Antibody Fv substitutions against a Croceicoccus PqqD family protein

A phenylalanine on a beta strand sat at the centre of this site, ringed by side chains from all three heavy-chain CDRs. It belonged to the target, a PqqD family protein from Croceicoccus. All structures and binding effects here were computed, and none was measured.

Target sequence: MISKCEGSYVETEVDGEVVLMNVDTGTFFSLEGTALDVWKAIDGAHDEAGIAALLAPQFDESEAQIAQHVGEFIASLAEAGLVQKTAP

Starting Fv: VH: QVQLVQSGAEVKKPGSSVKVSCKASGGSIIKEIVSWVRQAPGQGLEYLGWIFPLFDIAKYNEKFKGRVTITADKSTSTAYMELSSLRSEDTAVYYCARVGASRYYYDDWLAYWGQGTMVTVSS VL: DVVMTQSPLSLPVTLGQPASISCRSSQSLLQSNGNTYLYWFQQRPGQSPRRLIYKVSNRDSGVPDRFSGSGSGTDFTLKISRVEAEDVGVYYCMQRSGSTLTFGQGTKLEIK

Predicted starting complex, target first:
């Protein structure tokens, strides 16, 4: 399951984008579009495939292709310390 | 491209304070991390701290804690570094710099630098 | 409290020959996320520092391919395959741990 590392980051919306910053390192993201949709879907109750399934109705791509994109983005969030895997 | 333009040279007495400005040209620094670095004459680079104006969060090198204050004015897109209780060893060129983008996020520190501001502390 | 130590501190080089600058950290720079935040800067006489290399081996845009970075753990190297007259200046390594930055002492590259 994929969960947000609450307390590790600050988040705010500006001009239709969401900006996330790791409070310890200063590493930050500016999220819009699909990336923002993925971020909003991270709730601790879904894995990468589950998040891809939630988002699949919005896109032309197969669920497997969406899962690949979701996985790459989640890996970058994890690298920046903003999300983590939790056991089911 | 956003360029960083710094305020002009300063001559200060020991015990006073100096406030150096760093203004974004051709864009905004509100969604940018602005860092401050100094260089004493003939010496190396020394980190002071940074600010992220959007969140109004600043962090400091512990060596300067209590003497350095880093702020930003969002309306003028200007960052400031103030150093108090000046000593002769604070004579240096003071630089601001901003972060660059990587593939998915911004963690490439000190990518773009201002021109520097000479601060001379003499009695 | 990471200490960054460069060697040599002075590097006279014949034009057209290779140059190599070493940077050593007092502790491993490998982060738990697998990244190593090790950077190289060039400061030409009378100019602001310019970043050359980020994250050990990645050249910044506009940096000539004669510059390369390598290393891991505590030992890092900047190489210039063929030194040109414009390469004269001081070179600094820098590490980032969290939001704390630490520079090496600098290496002055000169044409002999």
């Amino acid at each position: 399951m994929i969960s947000k590392c609450e307390g590790s980051y600050v988040e705010t919306e500006v001009d239709g984008e969401v900006v996330l910053m790791n409070v310890d390192t200063g590493t930050f993201f500016s999220l819009e579009g699909t990336a923002l949709d993925v971020w909003k879907a991270i709730d601790g109750a879904h894995d990468e495939a589950g998040i891809a399934a939630l988002l699949a109705p919005q896109f032309d791509e197969s669920e497997a292709q969406i899962a690949q994109h979701v996985g790459e983005f989640i890996a970058s969030l994890a690298e920046a310390g903003l999300v983590q895997k939790t056991a089911p | 491209q956003v360029q960083l333009v710094q305020s002009g040279a300063e001559v200060k007495k020991p015990g006073s304070s100096v406030k150096v400005s760093c203004k974004a040209s051709g864009g905004s620094i509100i969604k940018e991390i602005v860092s401050w670095v100094r260089q004493a004459p003939g010496q190396g680079l020394e980190y002071l701290g940074w600010i992220f104006p959007l969140f109004d969060i600043a962090k400091y090198n512990e060596k300067f804690k209590g003497r350095v204050t880093i702020t930003a004015d969002k309306s003028t897109s200007t960052a400031y570094m103030e150093l108090s209780s000046l000593r002769s060893e604070d004579t240096a060129v003071y630089y601001c710099a901003r972060v660059g983008a990587s593939r998915y996020y911004y963690d490439d520190w000190l990518a773009y630098w201002g021109q520097g501001t000479m601060v001379t502390v003499s009695s | 409290d990471v200490v960054m130590t460069q060697s040599p501190l002075s590097l006279p080089v014949t034009l057209g020959q290779p140059a190599s600058i070493s940077c050593r950290s007092s502790q491993s720079l490998l982060q738990s996320n697998g990244n190593t935040y090790l950077y190289w800067f060039q400061q030409r006489p009378g100019q602001s520092p310019r970043r050359l290399i980020y994250k050990v081996s990645n050249r910044d845009s506009g940096v000539p391919d004669r510059f390369s970075g390598s290393g891991s753990g505590t030992d890092f190297t900047l190489k210039i395959s063929r030194v040109e007259a414009e390469d004269v200046g001081v070179y600094y390594c820098m590490q980032r741990s969290g939001s704390t930055l630490t520079f090496g002492q600098g290496t002055k590259l000169e044409i002999k």

HC and LC mark the antibody's heavy and light chains, each numbered sequentially. At the start, HC CDR2 covered a hydrophobic patch around target Val10, Val19 and Met21. HC CDR3 ran alongside the central target Phe28, while the LC reached target Asp24, Thr25 and Glu79.

1. According to the structural model, HC Y106L decreased binding. The CDR3 tyrosine had rested against target Phe28 and shared a backbone hydrogen bond with it, whereas leucine only grazed target Thr27 and Phe28. The ring probably helped hold the loop where the backbones could pair.

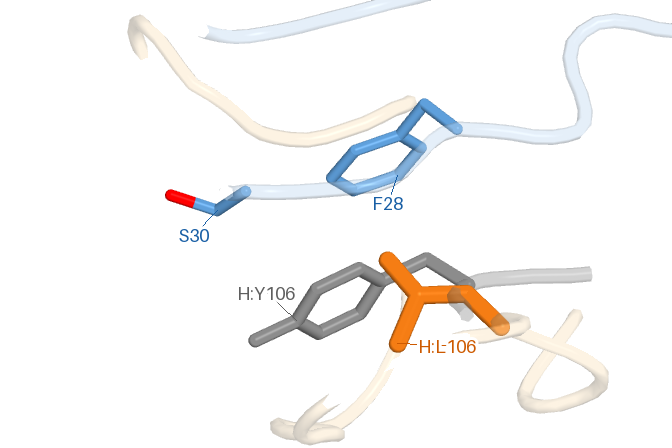
HC Y106L beside target Phe28 and Ser30, with the old side chain gray, the new one orange and target residues blue. Each close-up shows one of several predicted models, with close polar atoms joined by dashes; the text goes by what most predictions agree on, which may be fewer bonds.

2. With HC I33Y and LC N33M introduced, binding was predicted to weaken sharply. HC Ile33 had lain against target Gly26 and Phe28, and LC Asn33 had hydrogen-bonded to the target Glu79 backbone. The mutant could not be placed reliably, so crowding by tyrosine was only a guess.

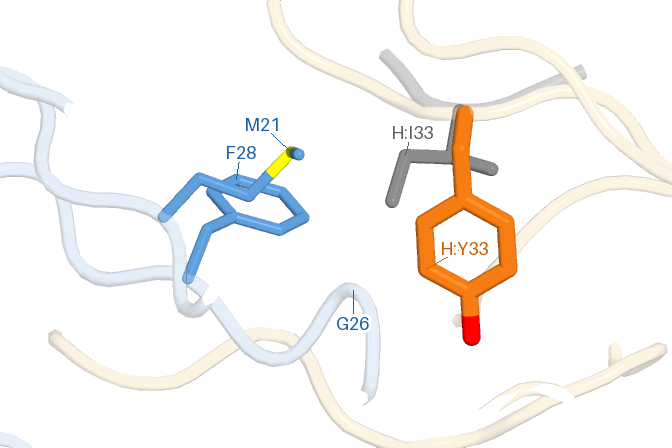
HC I33Y with target Met21, Gly26 and Phe28.

3. What HC Y106F and W109Q plus LC N33R and R96L produced was weaker predicted binding. Hydrogen bonds to the target backbone at Phe28, Glu79 and Thr25 disappeared, as did the tryptophan's contact with target Gly26. Any of these losses could have contributed.

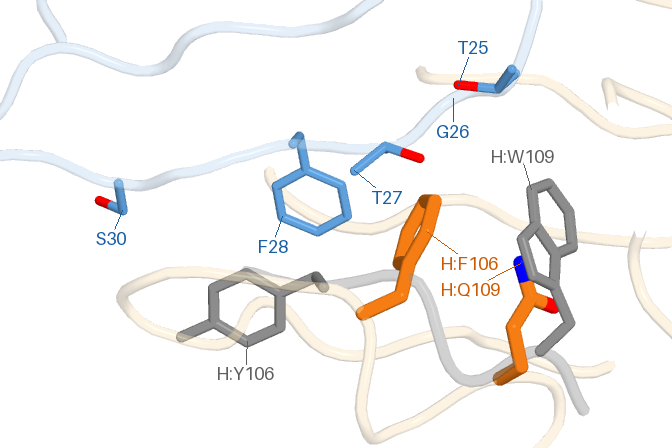
HC Y106F and W109Q along target Thr25 to Phe28.

4. Predicted engagement of the target by the LC R96K mutant intensified, making it the incumbent. Lysine kept the arginine's hydrogen bond from CDR3 to the target Thr25 backbone. Elsewhere, HC Tyr104 left target Ser76 to touch target Leu31 and pair backbones with target Ser30. The slimmer cation may have let HC CDR3 settle differently.

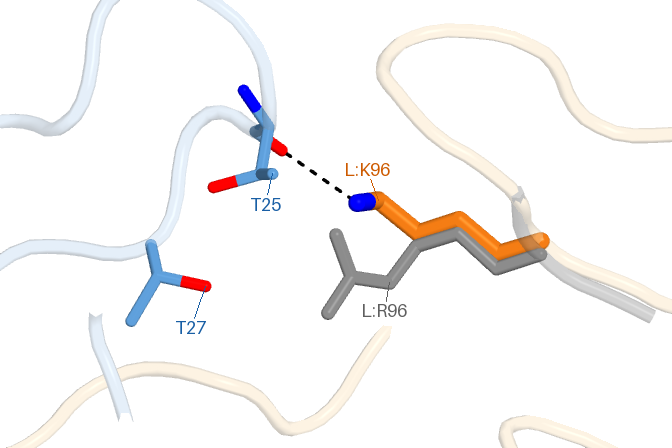
LC R96K near target Thr25 and Thr27.

5. In the model, HC I33W, F55M and Y105H with LC G98K greatly decreased binding. HC Phe55 had covered the hydrophobic patch, HC Tyr105 had touched target Thr27 and Phe29, and the other two substitutions added bulk near target Asp24 to Phe28. No dependable pose emerged to show which mattered.

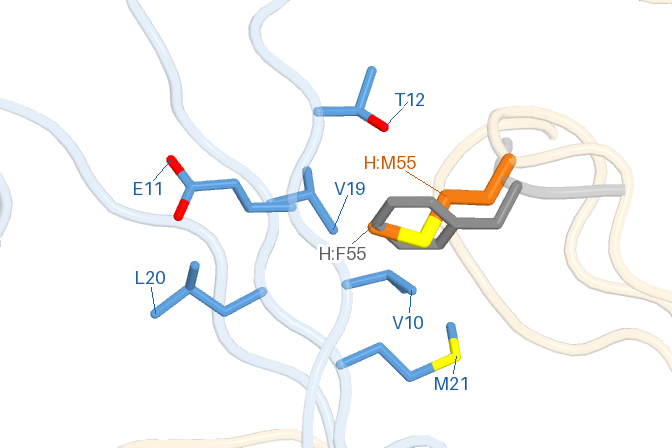
HC F55M with target Val10, Thr12, Val19 and Met21.

6. Once HC R103K and Y105I and LC K96R and T100S went in, binding was expected to weaken. Isoleucine kept the contact with target Phe29 but lost target Thr27, while HC 103 and LC 100 had no stable contacts before or after. Undoing the favorable LC lysine was a plausible cause.

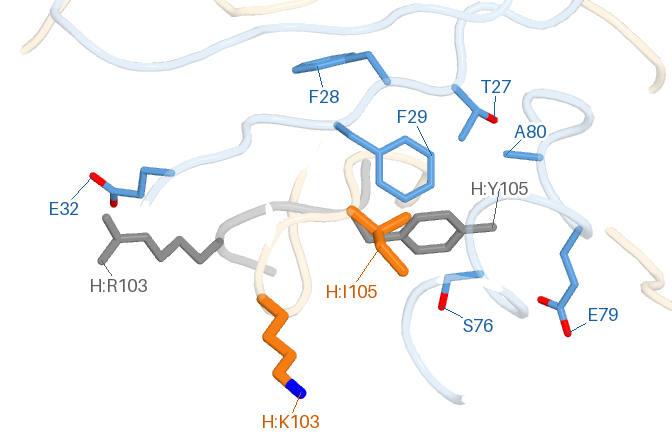
HC Y105I and R103K with target Thr27, Phe29 and Glu32.

7. HC F55W with LC S99N produced much weaker predicted binding. Tryptophan added a hydrogen bond to target Thr12, and asparagine added bonds to the target Val23 and Asp24 backbone. However, HC Leu54 lost target Thr12, and HC Ile57 lost target Val10 and Met21. The larger ring may have displaced its CDR2 neighbors, costing more than the new bonds repaid.

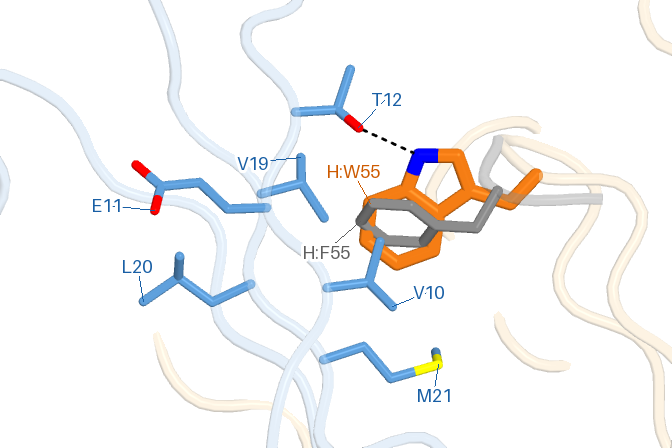
HC F55W among target Val10, Thr12, Val19 and Met21.

8. Modelled engagement by the LC N35K mutant persisted essentially unchanged, and the substitution was not kept. A hydrogen bond from CDR1 to target Glu79 became a salt bridge. Such charge pairs often gain little, because both partners must shed water.

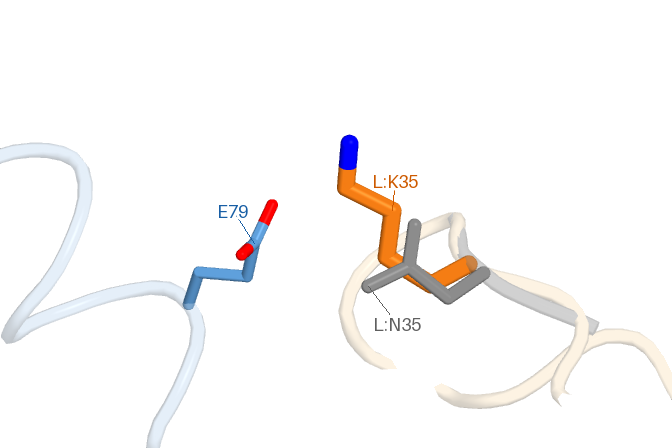
LC N35K beside target Glu79.

9. According to the model, HC K31N left binding about the same, so the incumbent stood. The CDR1 lysine had touched target Val14 and formed a salt bridge with target Glu17, while asparagine merely brushed the surface. That bridge apparently contributed little.

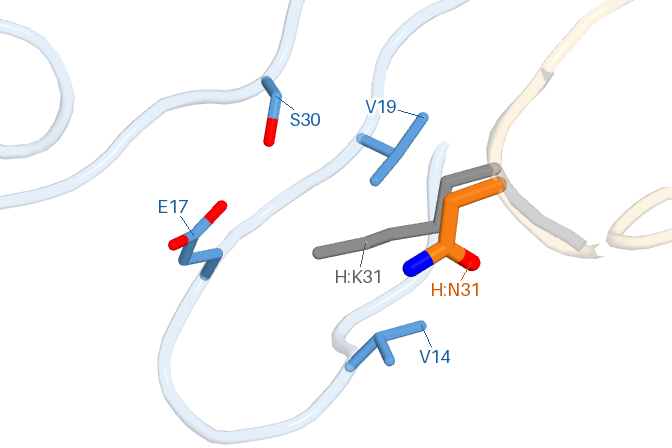
HC K31N near target Val14, Glu17, Val19 and Ser30.

10. With HC E32M, R103G and Y105N plus LC K96R, binding was predicted to fall steeply. Glycine gained a backbone hydrogen bond with target Ser30, but HC 105 and HC Asp107 both lost target Thr27, and the LC bond to target Thr25 vanished. Loosening around these threonines probably outweighed the gain.

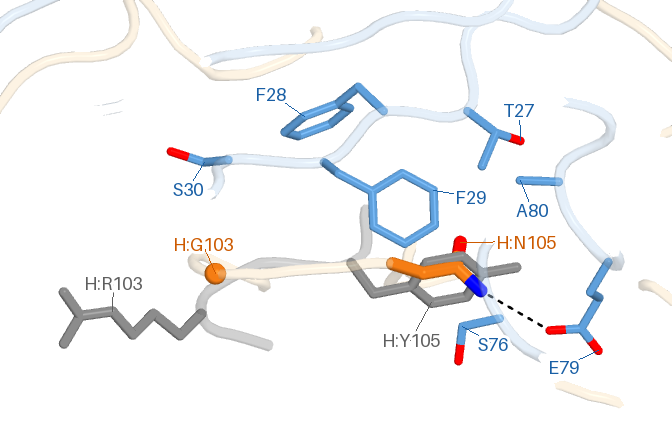
HC Y105N and R103G with target Thr27, Phe29 and Ser30.

11. What HC W50R produced, on its own, was far weaker computed binding. The CDR2 indole had lain on target Gly26, where the absent side chain leaves room for a flat ring. Arginine instead hydrogen-bonded to the target Thr25 backbone, and HC Tyr104 lost target Ser30 and Leu31. A flexible charge seemed a poor replacement for that aromatic surface.

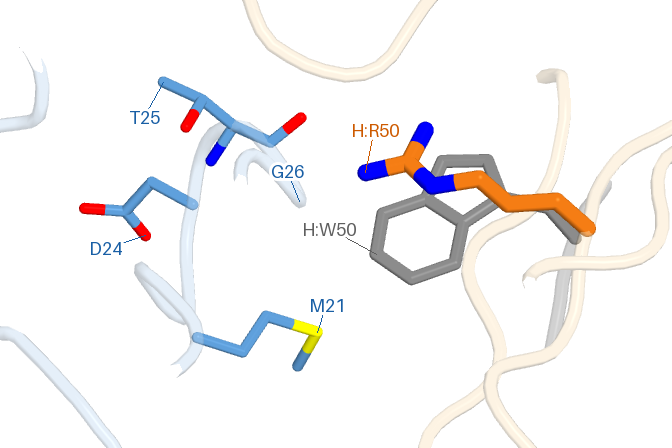
HC W50R with target Met21, Asp24, Thr25 and Gly26.

12. Predicted engagement by the HC I29L and Y104N mutant strengthened, and both substitutions were carried forward. Asparagine gave up the tyrosine's contacts with target Phe29, Ser30, Leu31 and Phe73 for a hydrogen bond to target Ser76. HC 29 had no lasting contact either way, though HC Lys31 gained a bond to target Ser30. The contacts did not clearly explain the improvement.

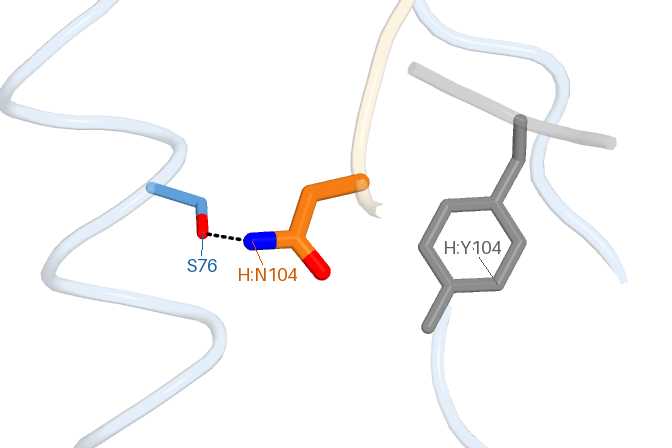
HC Y104N near target Ser76, with the old binder laid onto the new pose.

13. The model had HC E32F, A101G, S102H and N104Y increasing binding, giving a new incumbent. The restored tyrosine nestled among target Phe29, Leu31, Ala35 and Phe73 and paired backbones with target Ser30, while HC Lys31 gained a salt bridge to target Asp15. The other three new residues made little or no contact. Since removing this tyrosine had also accompanied a gain, they may have helped by shaping the loops.

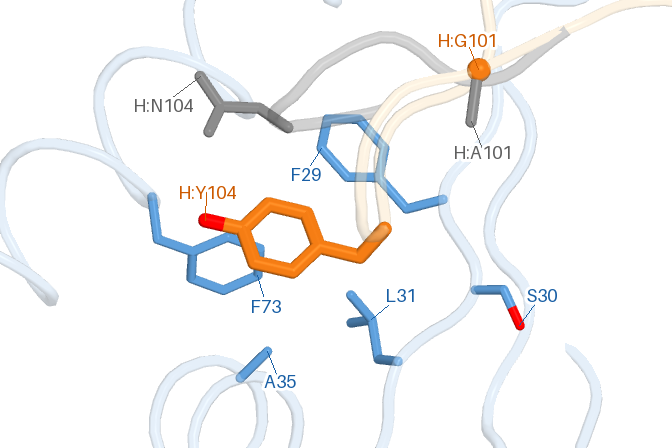
HC N104Y and A101G with target Phe29, Ser30, Leu31, Ala35 and Phe73, the old binder overlaid on the new pose.

14. With HC I33T, H102E, R103K and Y105I introduced, binding was expected to stay about level, and none was retained. Threonine kept target Phe28 but lost target Gly26, lysine formed a salt bridge with target Glu72, and HC 102 stayed out of contact. Isoleucine this time reached both target Thr27 and Phe29, suggesting that HC 105 could manage without a ring.

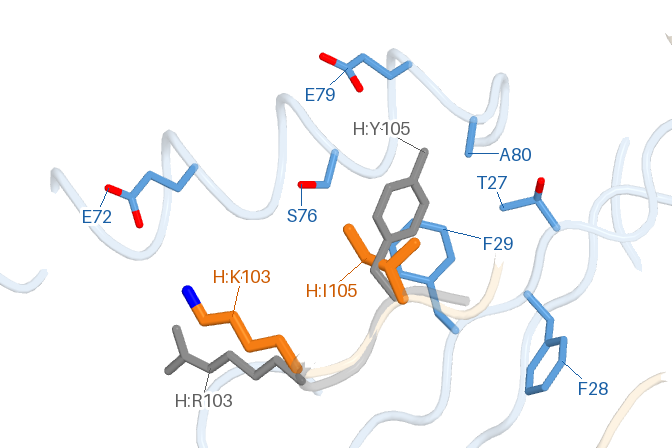
HC Y105I and R103K with target Thr27, Phe29 and Glu72.

15. HC K31Q, F55H, Y104D and D107T produced much weaker predicted binding, with no trustworthy pose. HC Phe55 and Tyr104 had each occupied a hydrophobic surface, so histidine and aspartate were likely poor fits. Their effects could not be separated from those of the other substitutions.

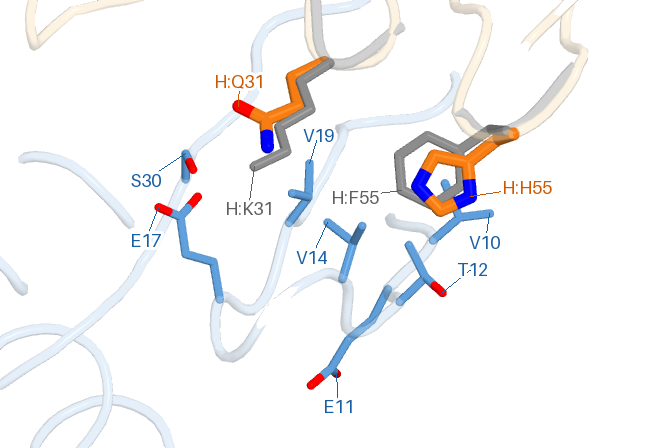
HC F55H and K31Q laid onto the earlier pose, with target Val10, Thr12, Val14, Glu17 and Val19.

16. Computed engagement by the HC L54I and V99L mutant waned markedly. HC 54 still touched target Thr12, Val14 and Val19, and HC 99 still touched target Phe28. Only the HC Lys59 hydrogen bond to the target Val23 backbone was lost, which hardly explained so large a drop.

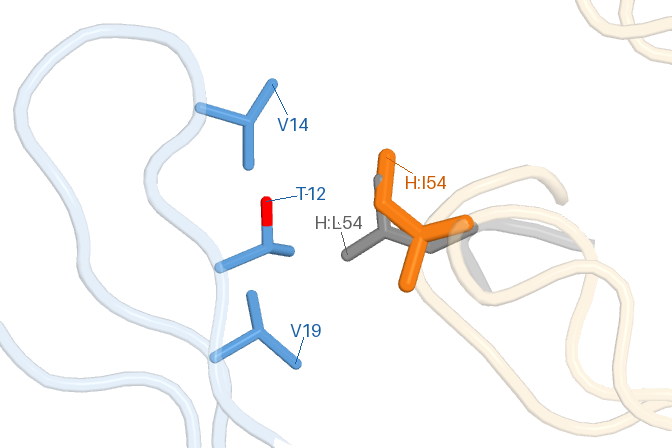
HC L54I against target Thr12, Val14 and Val19.

17. According to the model, HC F52P, Y104G and Y105W with LC N35W greatly decreased binding. Proline kept target Met21 but lost target Val19 and Phe28, and glycine vacated the surface around target Leu31 and Phe73. The tryptophans reached target Phe28, Phe29 and Glu79, apparently without making up for the missing rings.

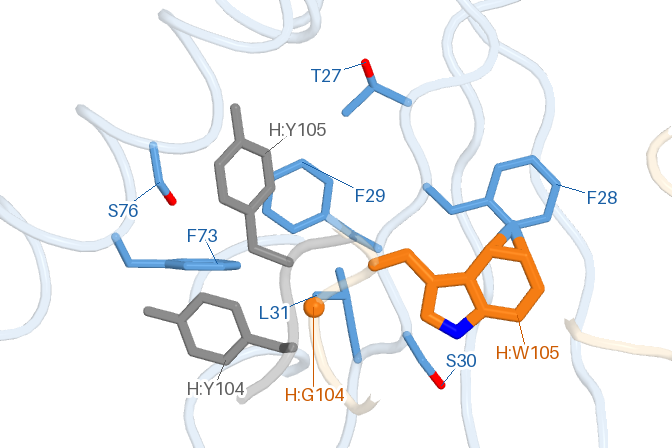
HC Y105W and Y104G with target Phe28, Phe29, Leu31 and Phe73.

The best design was mutant 13, predicted to bind far better than the start and with a confidently modelled interface. It carried HC I29L, E32F, A101G and S102H and LC R96K, with HC Tyr104 back in place.

Final Fv: VH: QVQLVQSGAEVKKPGSSVKVSCKASGGSLIKFIVSWVRQAPGQGLEYLGWIFPLFDIAKYNEKFKGRVTITADKSTSTAYMELSSLRSEDTAVYYCARVGGHRYYYDDWLAYWGQGTMVTVSS VL: DVVMTQSPLSLPVTLGQPASISCRSSQSLLQSNGNTYLYWFQQRPGQSPRRLIYKVSNRDSGVPDRFSGSGSGTDFTLKISRVEAEDVGVYYCMQKSGSTLTFGQGTKLEIK

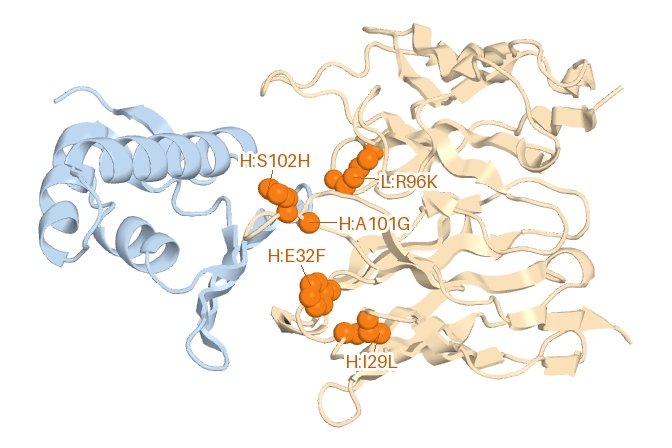
The whole final complex, with the target pale blue, the binder pale orange and side chains that differ from the start as orange spheres.

The predictions favored closely fitted hydrophobic side chains bordered by hydrogen bonds to the target backbone. HC Phe52, Leu54, Phe55 and Ile57 covered the patch around target Val19 and Met21, and the flat rings of HC Trp50 and Trp109 lay on target Gly26. Compact HC Ile33 and Val99 joined aromatic HC Tyr106 around target Phe28, while HC Tyr104 reached target Leu31 and Phe73, although asparagine also served there in one background. The backbone bonds ran to target Val23, Asp24, Thr25, Phe28, Ser30 and Glu79.

The clearest preferences, from single substitutions, were tryptophan over arginine at HC 50, tyrosine over leucine at HC 106 and lysine over arginine at LC 96. Combined mutants argued less directly against large rings at HC 33, replacing HC Phe52 or Phe55, and reshaping HC Leu54 and Val99 together. Adding or removing a peripheral salt bridge changed predicted binding little, and new hydrogen bonds usually failed to repay lost hydrophobic contact.